User: The target here is a flavin reductase family protein from Chromatiales, possibly one domain of it, and the binder is an 89-residue minibinder.
Target sequence: MIPDPTAMRQALGCFATGVTVVTARDASQQPVAMTVSSFTGVSLEPPLVLWCAQRGVAPIADFLAAQSFAIHVLHAGQQDLAMHFARDVADKFSGVDWQAGAEDLPLLKGCAACFQCRSERHVDGGDHVVLFGRVVALDHHDVEPLVFHRGQLGGFAG
Starting binder: HRRTLAELYRLALEYLDRYSEYKRRGGAGDEERARQAFRNYKRIMDEMLELLDETGDPRVIATHKELARRARRAQGLDDKPNFGSPRDQ

Predicted starting complex, target first:
């Protein structure tokens, strides 16, 4: 029996997540980014994380070809940044505060955490691809997270 | 890999054109035909990602990106945010 897709989405929506923006360089060395709510930690030894991307989104080929990427955990005050990178618009980095990191990765400033990763592998996830990253550098700060729940962005007061 | 980038591009456009036509017509059975056309488009796009993995050719990246944007416009979703998850919208 195959679950109803609407029921599947609704059940998945009960699981609140953080919000991340993943960045990389395209083949022309221009910064690219997308917002995802699928980030999770995998392993401490080796240091692995993962995120999932829809096969049909415009930037996926850039990320599949990239040898490295950075994952930025957004804090509660960064709702606009989350929405900005969730849309496929030209020149996403104009007006965004960022700097170059290891391997010239675009790093967004002021996030709750940043994981600079080497691409480890890709795994088939049906209508998504699972992208594993091996963490080579990171930072983090004591701020409240941006939360994604049932299609809405909010904060966590804890 | 048997198909070339040019052949994949042509097939993807053909399936997107069929999808758009069936959505525009709206006749009996056209919703299922549109869904099938879009499934076929997705299969071609997956094959294009396999070609990218095998060749590393940046022209595949550019072609895939163009088609993905075209498909999102055809679905009427081009102005909606995407958080990349099957959770809720």
């Amino acid at each position: 029996m195959i679950p109803d897709p609407t029921a599947m989405r609704q059940a998945l929506g009960c699981f609140a997540t953080g919000v991340t923006v993943v960045t990389a360089r395209d083949a022309s060395q221009q910064p690219v980014a997308m917002t995802v709510s699928s980030f999770t930690g995998v392993s401490l030894e080796p240091p692995l994380v993962l995120w999932c991307a829809q096969r049909g989104v415009a930037p996926i080929a850039d990320f599949l070809a990239a040898q490295s990427f950075a994952i930025h955990v957004l804090h509660a005050g960064q709702q606009d940044l989350a929405m900005h990178f969730a849309r496929d618009v030209a020149d996403k980095f104009s007006g965004v505060d960022w700097q170059a990191g290891a391997e010239d990765l675009p790093l967004l400033k002021g996030c709750a955490a940043c994981f600079q990763c080497r691409s480890e592998r890709h795994v088939d996830g049906g209508d998504h691809v699972v992208l594993f990253g091996r963490v080579v550098a990171l930072d983090h700060h004591d701020v409240e997270p941006l939360v994604f729940h049932r299609g809405q962005l909010g904060g966590f007061a804890g | 890999h048997r198909r070339t980038l040019a052949e994949l591009y042509r097939l993807a456009l053909e399936y997107l054109d069929r999808y758009s036509e069936y959505k525009r017509r709206g006749g009996a059975g056209d919703e299922e035909r549109a869904r099938q056309a879009f499934r076929n488009y997705k299969r071609i796009m997956d094959e294009m990602l396999e070609l990218l993995d095998e060749t590393g050719d940046p022209r595949v990246i550019a072609t895939h990106k163009e088609l993905a944007r075209r498909a999102r416009r055809a679905q009427g979703l081009d102005d909606k945010p995407n958080f990349g998850s099957p959770r809720d919208q």
What is this target, and what does the site look like?

Model: Proteins of this family typically use NAD(P)H to reduce flavins. The site combines a helical surface around target Ala58, Ala61 and Asp62 with a groove lined by target Val19, Thr35, Met83, Ala86, Phe148 and Leu153. The binder's helices 2 and 3 lie on the helical surface, and its C-terminal loop, including binder Phe83, fills the groove. All of this, structures and outcomes alike, is computed by a structure prediction model and untested in the lab.

User: If you have time, could you check whether I61F plus S85A gives the target a stronger partner than the parent sequence? Ile61, on helix 3, rests on target Ala61 and Asp62; Ser85, in the loop, only grazes target Ser37 and His128.

Model: No, a much weaker one is predicted, so the parent stays. The model finds no reliable placement for this variant, so no new contacts can be read. Phe is bulkier than Ile and may crowd the helix, but S85A came along, so the blame can't be assigned.

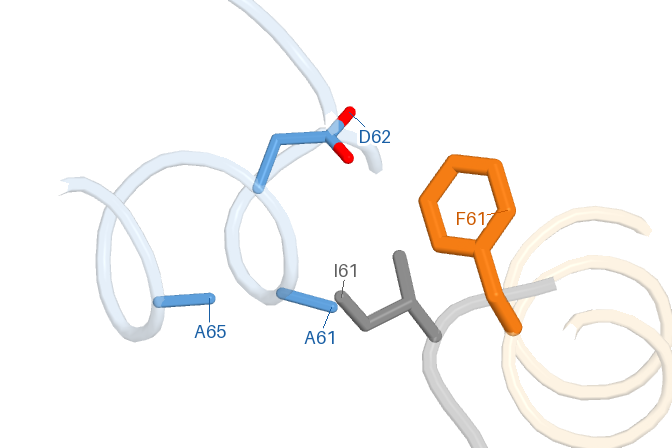
Close-up of I61F, with the old side chain gray, the new one orange, and target Ala61, Asp62 and Ala65 in blue. Throughout, dashed lines are the polar contacts of just the one model drawn; the text goes by what most predictions agree on, which may be fewer bonds.

User: For the R69I plus D88E variant, which way is binding predicted to move? Arg69, on helix 3, packs on target Ala58 and forms a salt bridge with target Asp88. The binder's own Asp88, near the C-terminus, brushes target Arg9 and Phe148.

Model: No clear direction: predicted binding is about the same, and the parent is kept. Ile69 still packs on target Ala58 but loses the salt bridge. Binder Arg72 now pairs with target Asp88, which may compensate. Glu88 rests on target Phe148, while binder His64 loses target Ala61.

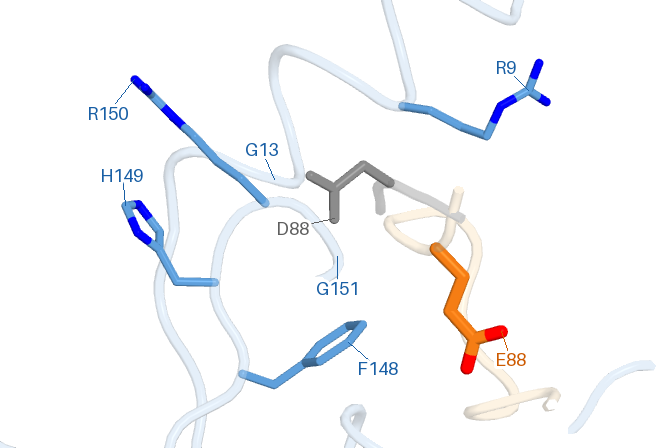
Close-up of D88E, with target Arg9, Gly13, Phe148, His149, Arg150 and Gly151.

User: Give me a call on L49S with F83S: keep, cut, or indifferent? Leu49, on helix 2, packs on target Ala61 and Leu64. Phe83 packs on target Val19, Thr35, Met83, Ala86, Phe148 and Leu153, and its backbone pairs with that of target Ser37.

Model: Cut; predicted binding is far worse. No trustworthy pose emerges. Both mutations put a small polar side chain where a greasy one was packed, a likely reason, though their shares can't be separated.

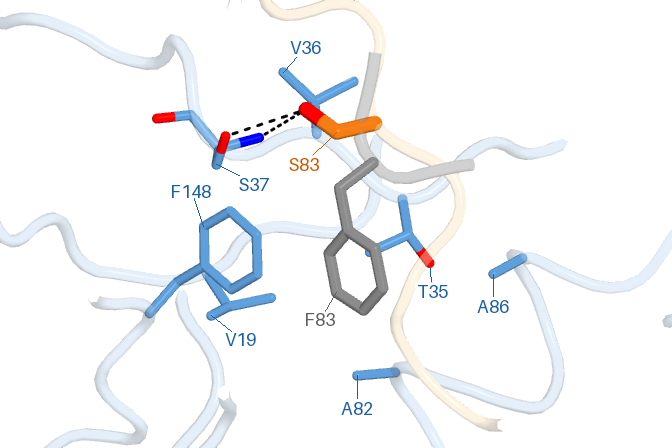
Close-up of F83S, with target Val19, Thr35, Val36, Ser37, Ala82, Ala86 and Phe148.

User: Is the target predicted to be bound less tightly after A68Q and F83M? Ala68, on helix 3, sits against target Ala58; Phe83 is in the groove as before.

Model: Yes, much less tightly, by prediction, and the parent stands. Again the model can't place the binder with confidence. Met is greasy but lacks an aromatic ring, and Gln is larger and more polar than Ala; either change might hurt.

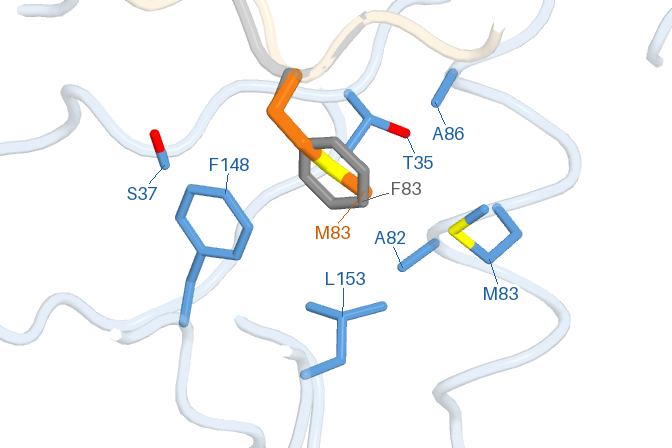
Close-up of F83M, with target Thr35, Ser37, Ala82, Met83, Ala86, Phe148 and Leu153.

User: Is F83L, on its own, likely to make the binder stickier toward the target? The Phe it replaces has the same groove contacts as before.

Model: No, it is predicted to be less sticky, and it isn't carried forward. Leu83 keeps the backbone pairing with target Ser37 but packs only on target Thr35 and Phe148, and the backbone hydrogen bond from binder Gly84 to target His128 disappears. Leu is probably too small to fill the space Phe occupied.

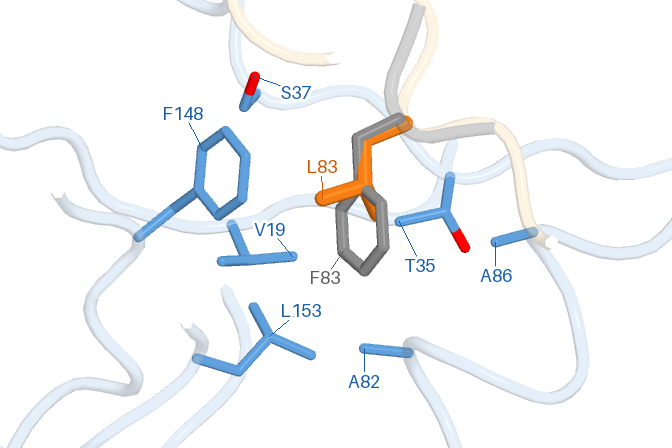
Close-up of F83L, with target Val19, Thr35, Ser37, Ala82, Ala86, Phe148 and Leu153.

User: Does D88G give the target a stronger partner than the parent sequence? Binder Asp88 only skims target Arg9 and Phe148.

Model: No, a roughly equivalent one is predicted, and the parent remains. Gly88 lightly touches target Phe148 and Gly151. The Asp side chain was probably contributing little.

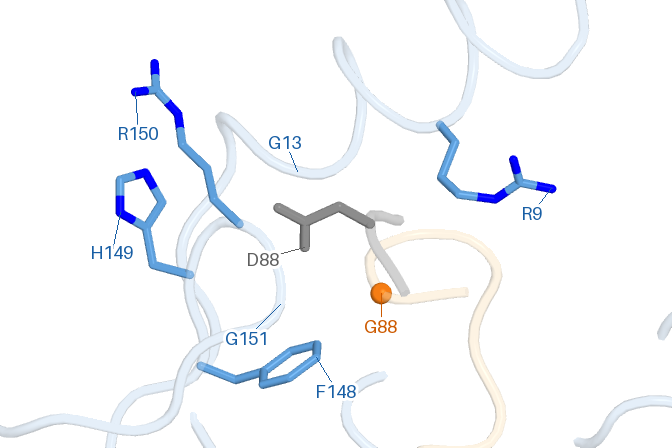
Close-up of D88G, with target Arg9, Gly13, Phe148, His149, Arg150 and Gly151.

User: Which way is binding predicted to go with A28P plus G84N? Ala28, in a loop, has no steady contact with the target. Gly84, beside Phe83, makes a backbone hydrogen bond to target His128.

Model: Upward: binding is predicted to improve, and this pair becomes part of the new parent. Asn84 packs on target Met34, and its side chain hydrogen-bonds to the backbone of target Thr35. Phe83 also gains packing on target Ser37. The polar Asn side chain plausibly helps, but Pro28 still has no steady contact, and the pair was not split.

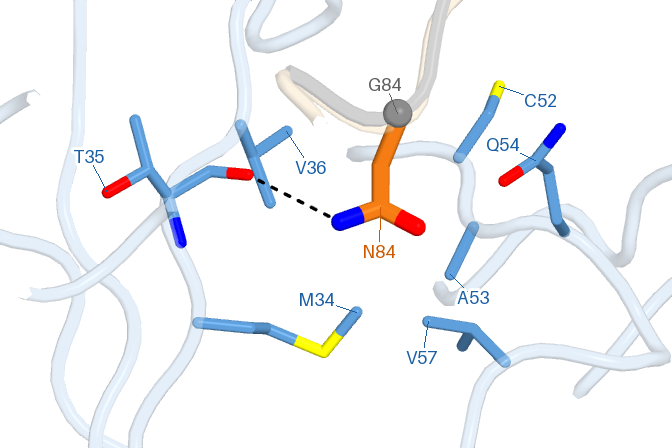
Close-up of G84N, with target Met34, Thr35, Val36, Cys52, Ala53, Gln54 and Val57.

User: P81E: keep, cut, or indifferent? In the new parent, Pro81 packs on target Met83.

Model: Cut; binding is predicted to worsen. Yet Glu81 touches target Met83, Ala86 and Arg87, and even forms a salt bridge with target Arg87. The contacts don't explain the loss.

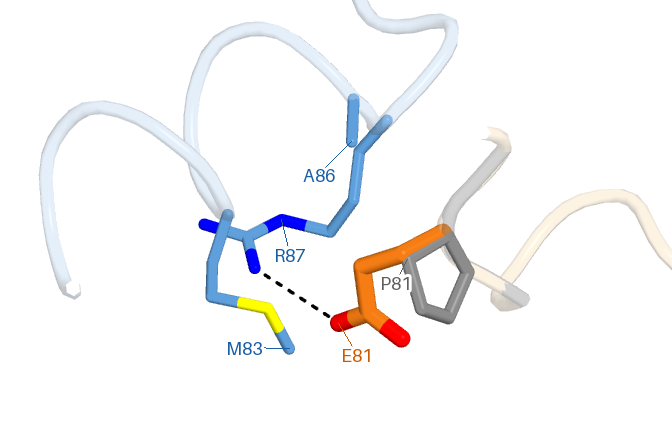
Close-up of P81E, with target Met83, Ala86 and Arg87.

User: Is the target expected to be bound less tightly after F83L with N84Y, which alters both the groove-filling Phe and the Asn that reaches target Met34 and Thr35?

Model: Yes, far less tightly, according to the model's prediction, so the parent is unchanged. Tyr84 packs on target Met34, Ala53, Val57, Ala58 and Pro59, and Leu83 keeps target Thr35, Val36, Ser37 and Phe148. Meanwhile binder Leu52, His64 and Lys65 each lose a contact on the helical side. The bulky Tyr may have shifted the binder, but F83L could share the blame.

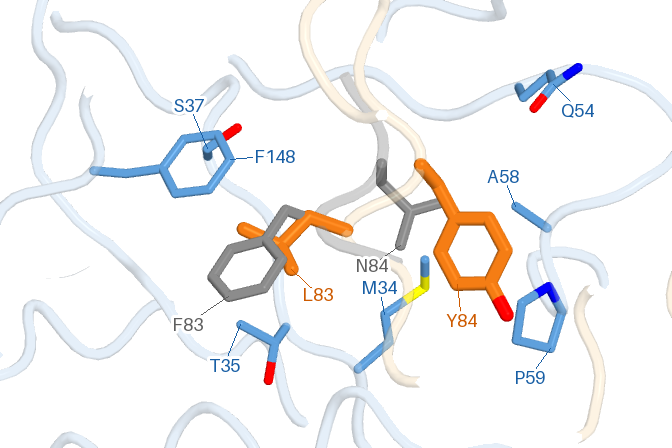
Close-up of N84Y and F83L, with target Met34, Thr35, Ser37, Gln54, Ala58, Pro59 and Phe148.

User: Is A68L with F83L likely to make the binder stickier? Ala68 now packs on target Val57 and Ala58, and Phe83 still fills the groove.

Model: No, much less sticky is the prediction, and the parent holds. Leu68 adds target Pro59, but Leu83 is down to target Thr35 and Phe148 for packing, and binder His64, Lys65 and Arg69 lose contacts. Leu83's smaller size probably matters; the part played by Leu68 is unclear.

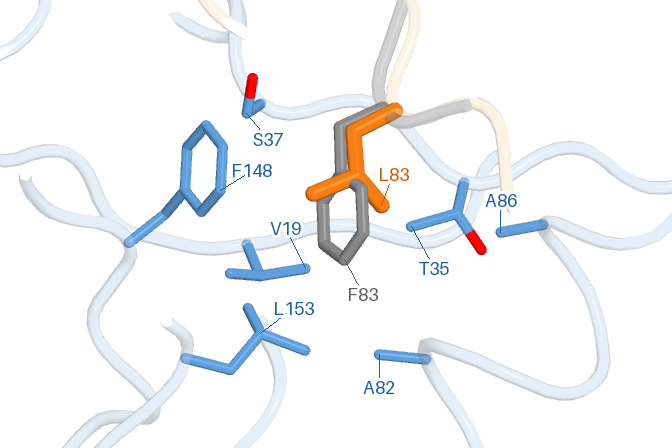
Close-up of F83L, with target Val19, Thr35, Ser37, Ala82, Ala86, Phe148 and Leu153.

User: Could N82T plus N84Q make a stronger partner than the parent sequence? Asn82 hydrogen-bonds to target Gln54 and pairs through its backbone with target Ala86; Asn84 holds target Met34 and the backbone of Thr35.

Model: No, a far weaker one is predicted, and neither mutation is kept. There is no dependable pose to read. Thr lacks Asn's amide and Gln is longer than Asn, so either hydrogen bond may have been upset.

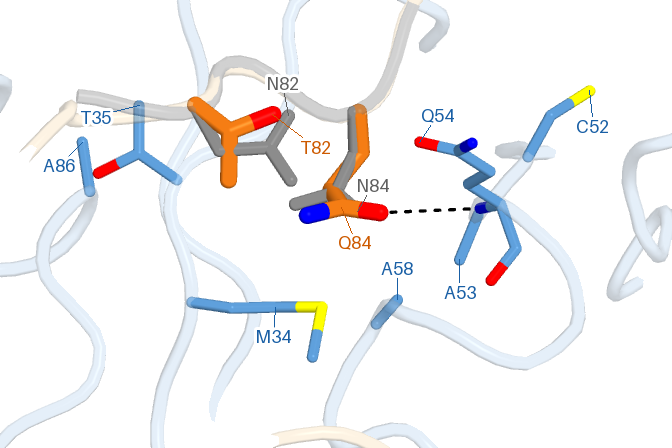
Close-up of N84Q and N82T, with target Met34, Thr35, Cys52, Ala53, Gln54, Ala58 and Ala86.

User: What direction is predicted for L52M plus F83V? Leu52, on helix 2, packs on target Ala61; Phe83 still fills the groove.

Model: Sharply downward: binding is predicted to deteriorate, and the parent stays. The binder's position can't be resolved. Val is much smaller than Phe and not aromatic, a likely problem, though L52M may contribute.

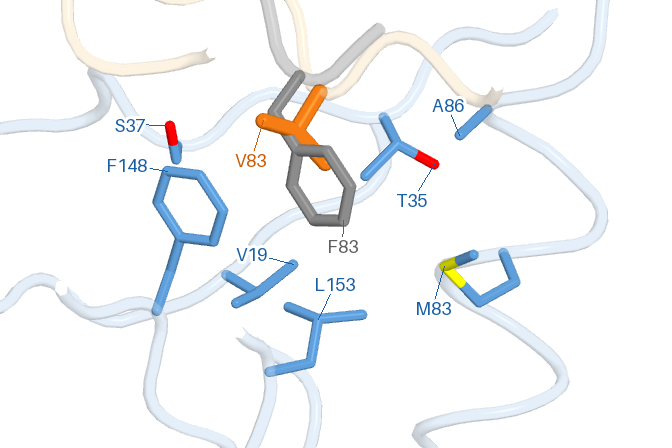
Close-up of F83V, with target Val19, Thr35, Ser37, Met83, Ala86, Phe148 and Leu153.

User: And K80F with R87E: keep, cut, or indifferent? Lys80 just brushes target Ala86, while the binder's Arg87 packs on target Leu12, Gly13 and Phe148.

Model: Cut; the model predicts much worse binding. It offers no pose worth interpreting. R87E reverses a charge and K80F removes one, but the old contacts don't show why that should cost so much.

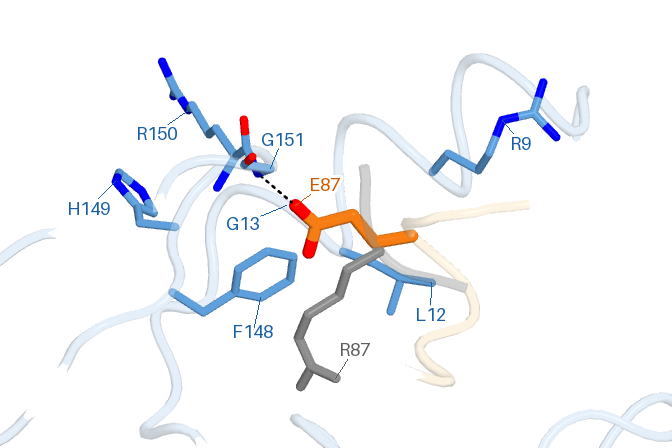
Close-up of R87E, with target Arg9, Leu12, Gly13, Phe148, His149, Arg150 and Gly151.

User: Is L49M alone predicted to loosen the grip? Leu49 packs on target Leu64 in this parent.

Model: Yes, by a large margin, the model predicts, so Leu49 stays. With no reliable pose, the contacts can't say why. Met is greasy too, so the shape of the side chain may matter here as well as its polarity.

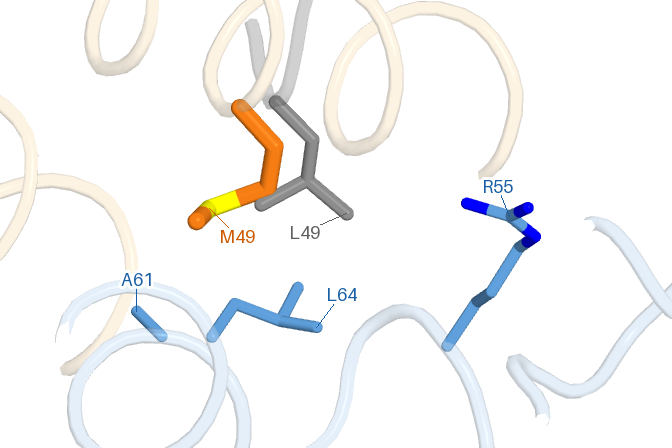
Close-up of L49M, with target Arg55, Ala61 and Leu64.

User: Is H64Y likely to make the binder stickier? His64, on helix 3, packs on target Ala61, and its side chain hydrogen-bonds to the backbone of target Arg55.

Model: Yes, stickier is the prediction, and H64Y joins the parent sequence. Tyr64 packs on target Ile60 as well as Ala61, and its hydrogen bond moves to the backbone of target Gly56. Binder Lys65 also packs on target Asp62. Tyr's larger aromatic ring, still able to hydrogen-bond, probably suits this surface.

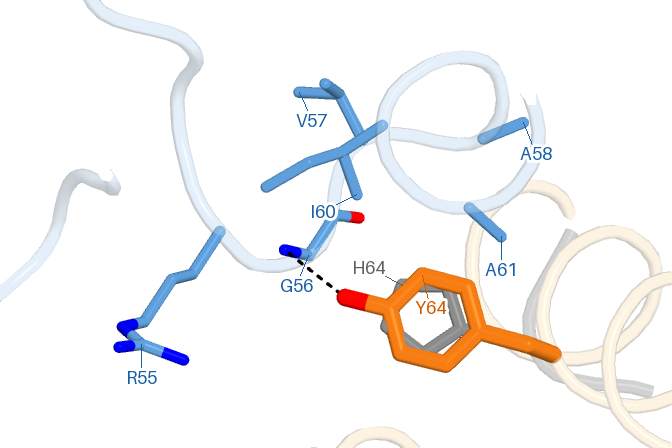
Close-up of H64Y, with target Arg55, Gly56, Val57, Ala58, Ile60 and Ala61.

User: Would D53R plus D88E give a stronger partner than this parent? Asp53, on helix 2, has no steady target contact, and the binder's Asp88 only skims target Phe148.

Model: Yes, a stronger one is predicted, and both mutations are carried forward. Arg53 still has no steady contact, and Glu88 only grazes target Arg9 and Phe148. Binder Ser85 gains a hydrogen bond to target Ser37, while binder Arg87 loses target Phe148. These small shifts don't clearly explain the gain.

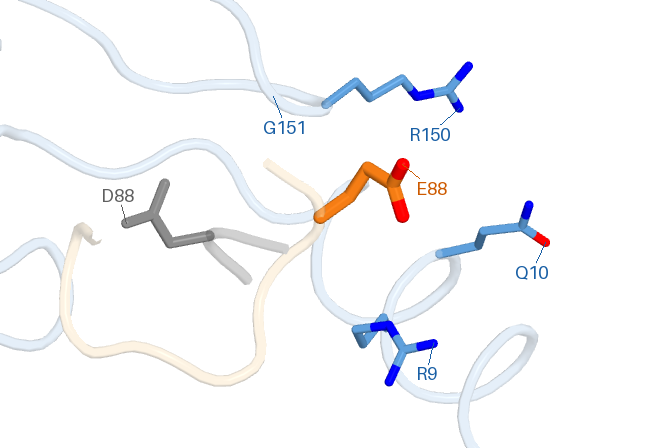
Close-up of D88E, the old binder laid onto the new pose, with target Arg9, Gln10, Arg150 and Gly151.

User: Which design is the overall best, then?

Model: The one from that last trial, carrying A28P, D53R, H64Y, G84N and D88E. It is predicted to bind far better than the start.
Final binder: HRRTLAELYRLALEYLDRYSEYKRRGGPGDEERARQAFRNYKRIMDEMLELLRETGDPRVIATYKELARRARRAQGLDDKPNFNSPREQ

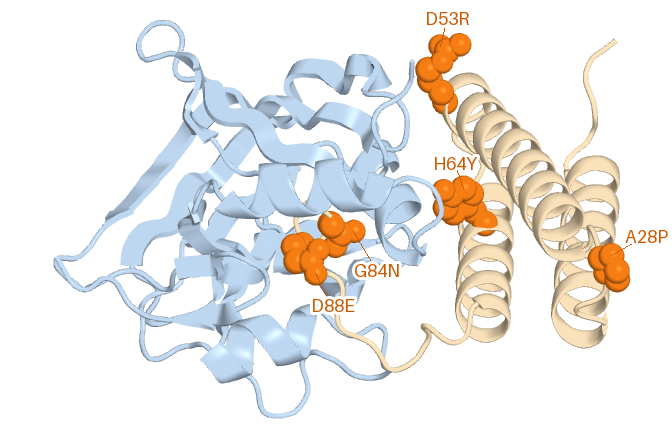
The whole final complex, target pale blue and binder pale orange, with the side chains that differ from the start as orange spheres.

User: So what does this target want from a binder?

Model: The predictions favor a large aromatic at binder position 83, filling the groove between target Val19, Thr35, Met83, Ala86 and Phe148. Leu alone is predicted to weaken binding there, and Ser, Met and Val all do badly in company with other mutations. Next to it, Asn at 84 looks suitable; Tyr and Gln do badly, but only in pairs. Asn82 is best left alone on similarly shared evidence, and Pro81 is favored over Glu, salt bridge or not.

On the helical side, the predictions favor Leu at 49, where even Met does badly alone, and Tyr at 64, for packing on target Ile60 and Ala61 plus a hydrogen bond. Small Ala68 fits against target Val57 and Ala58, though its larger replacements were only tried beside Phe83 changes. Positive side chains suit target Asp62 and Asp88, through binder Lys65 and Arg69, but R69I with D88E is predicted to cost little, so the second salt bridge seems replaceable.

Binder position 88 is tolerant: Gly is predicted to be neutral, and Glu's share in the last gain is unresolved. Above all, avoid shrinking the aromatic at 83, and don't assume that an added contact means tighter predicted binding.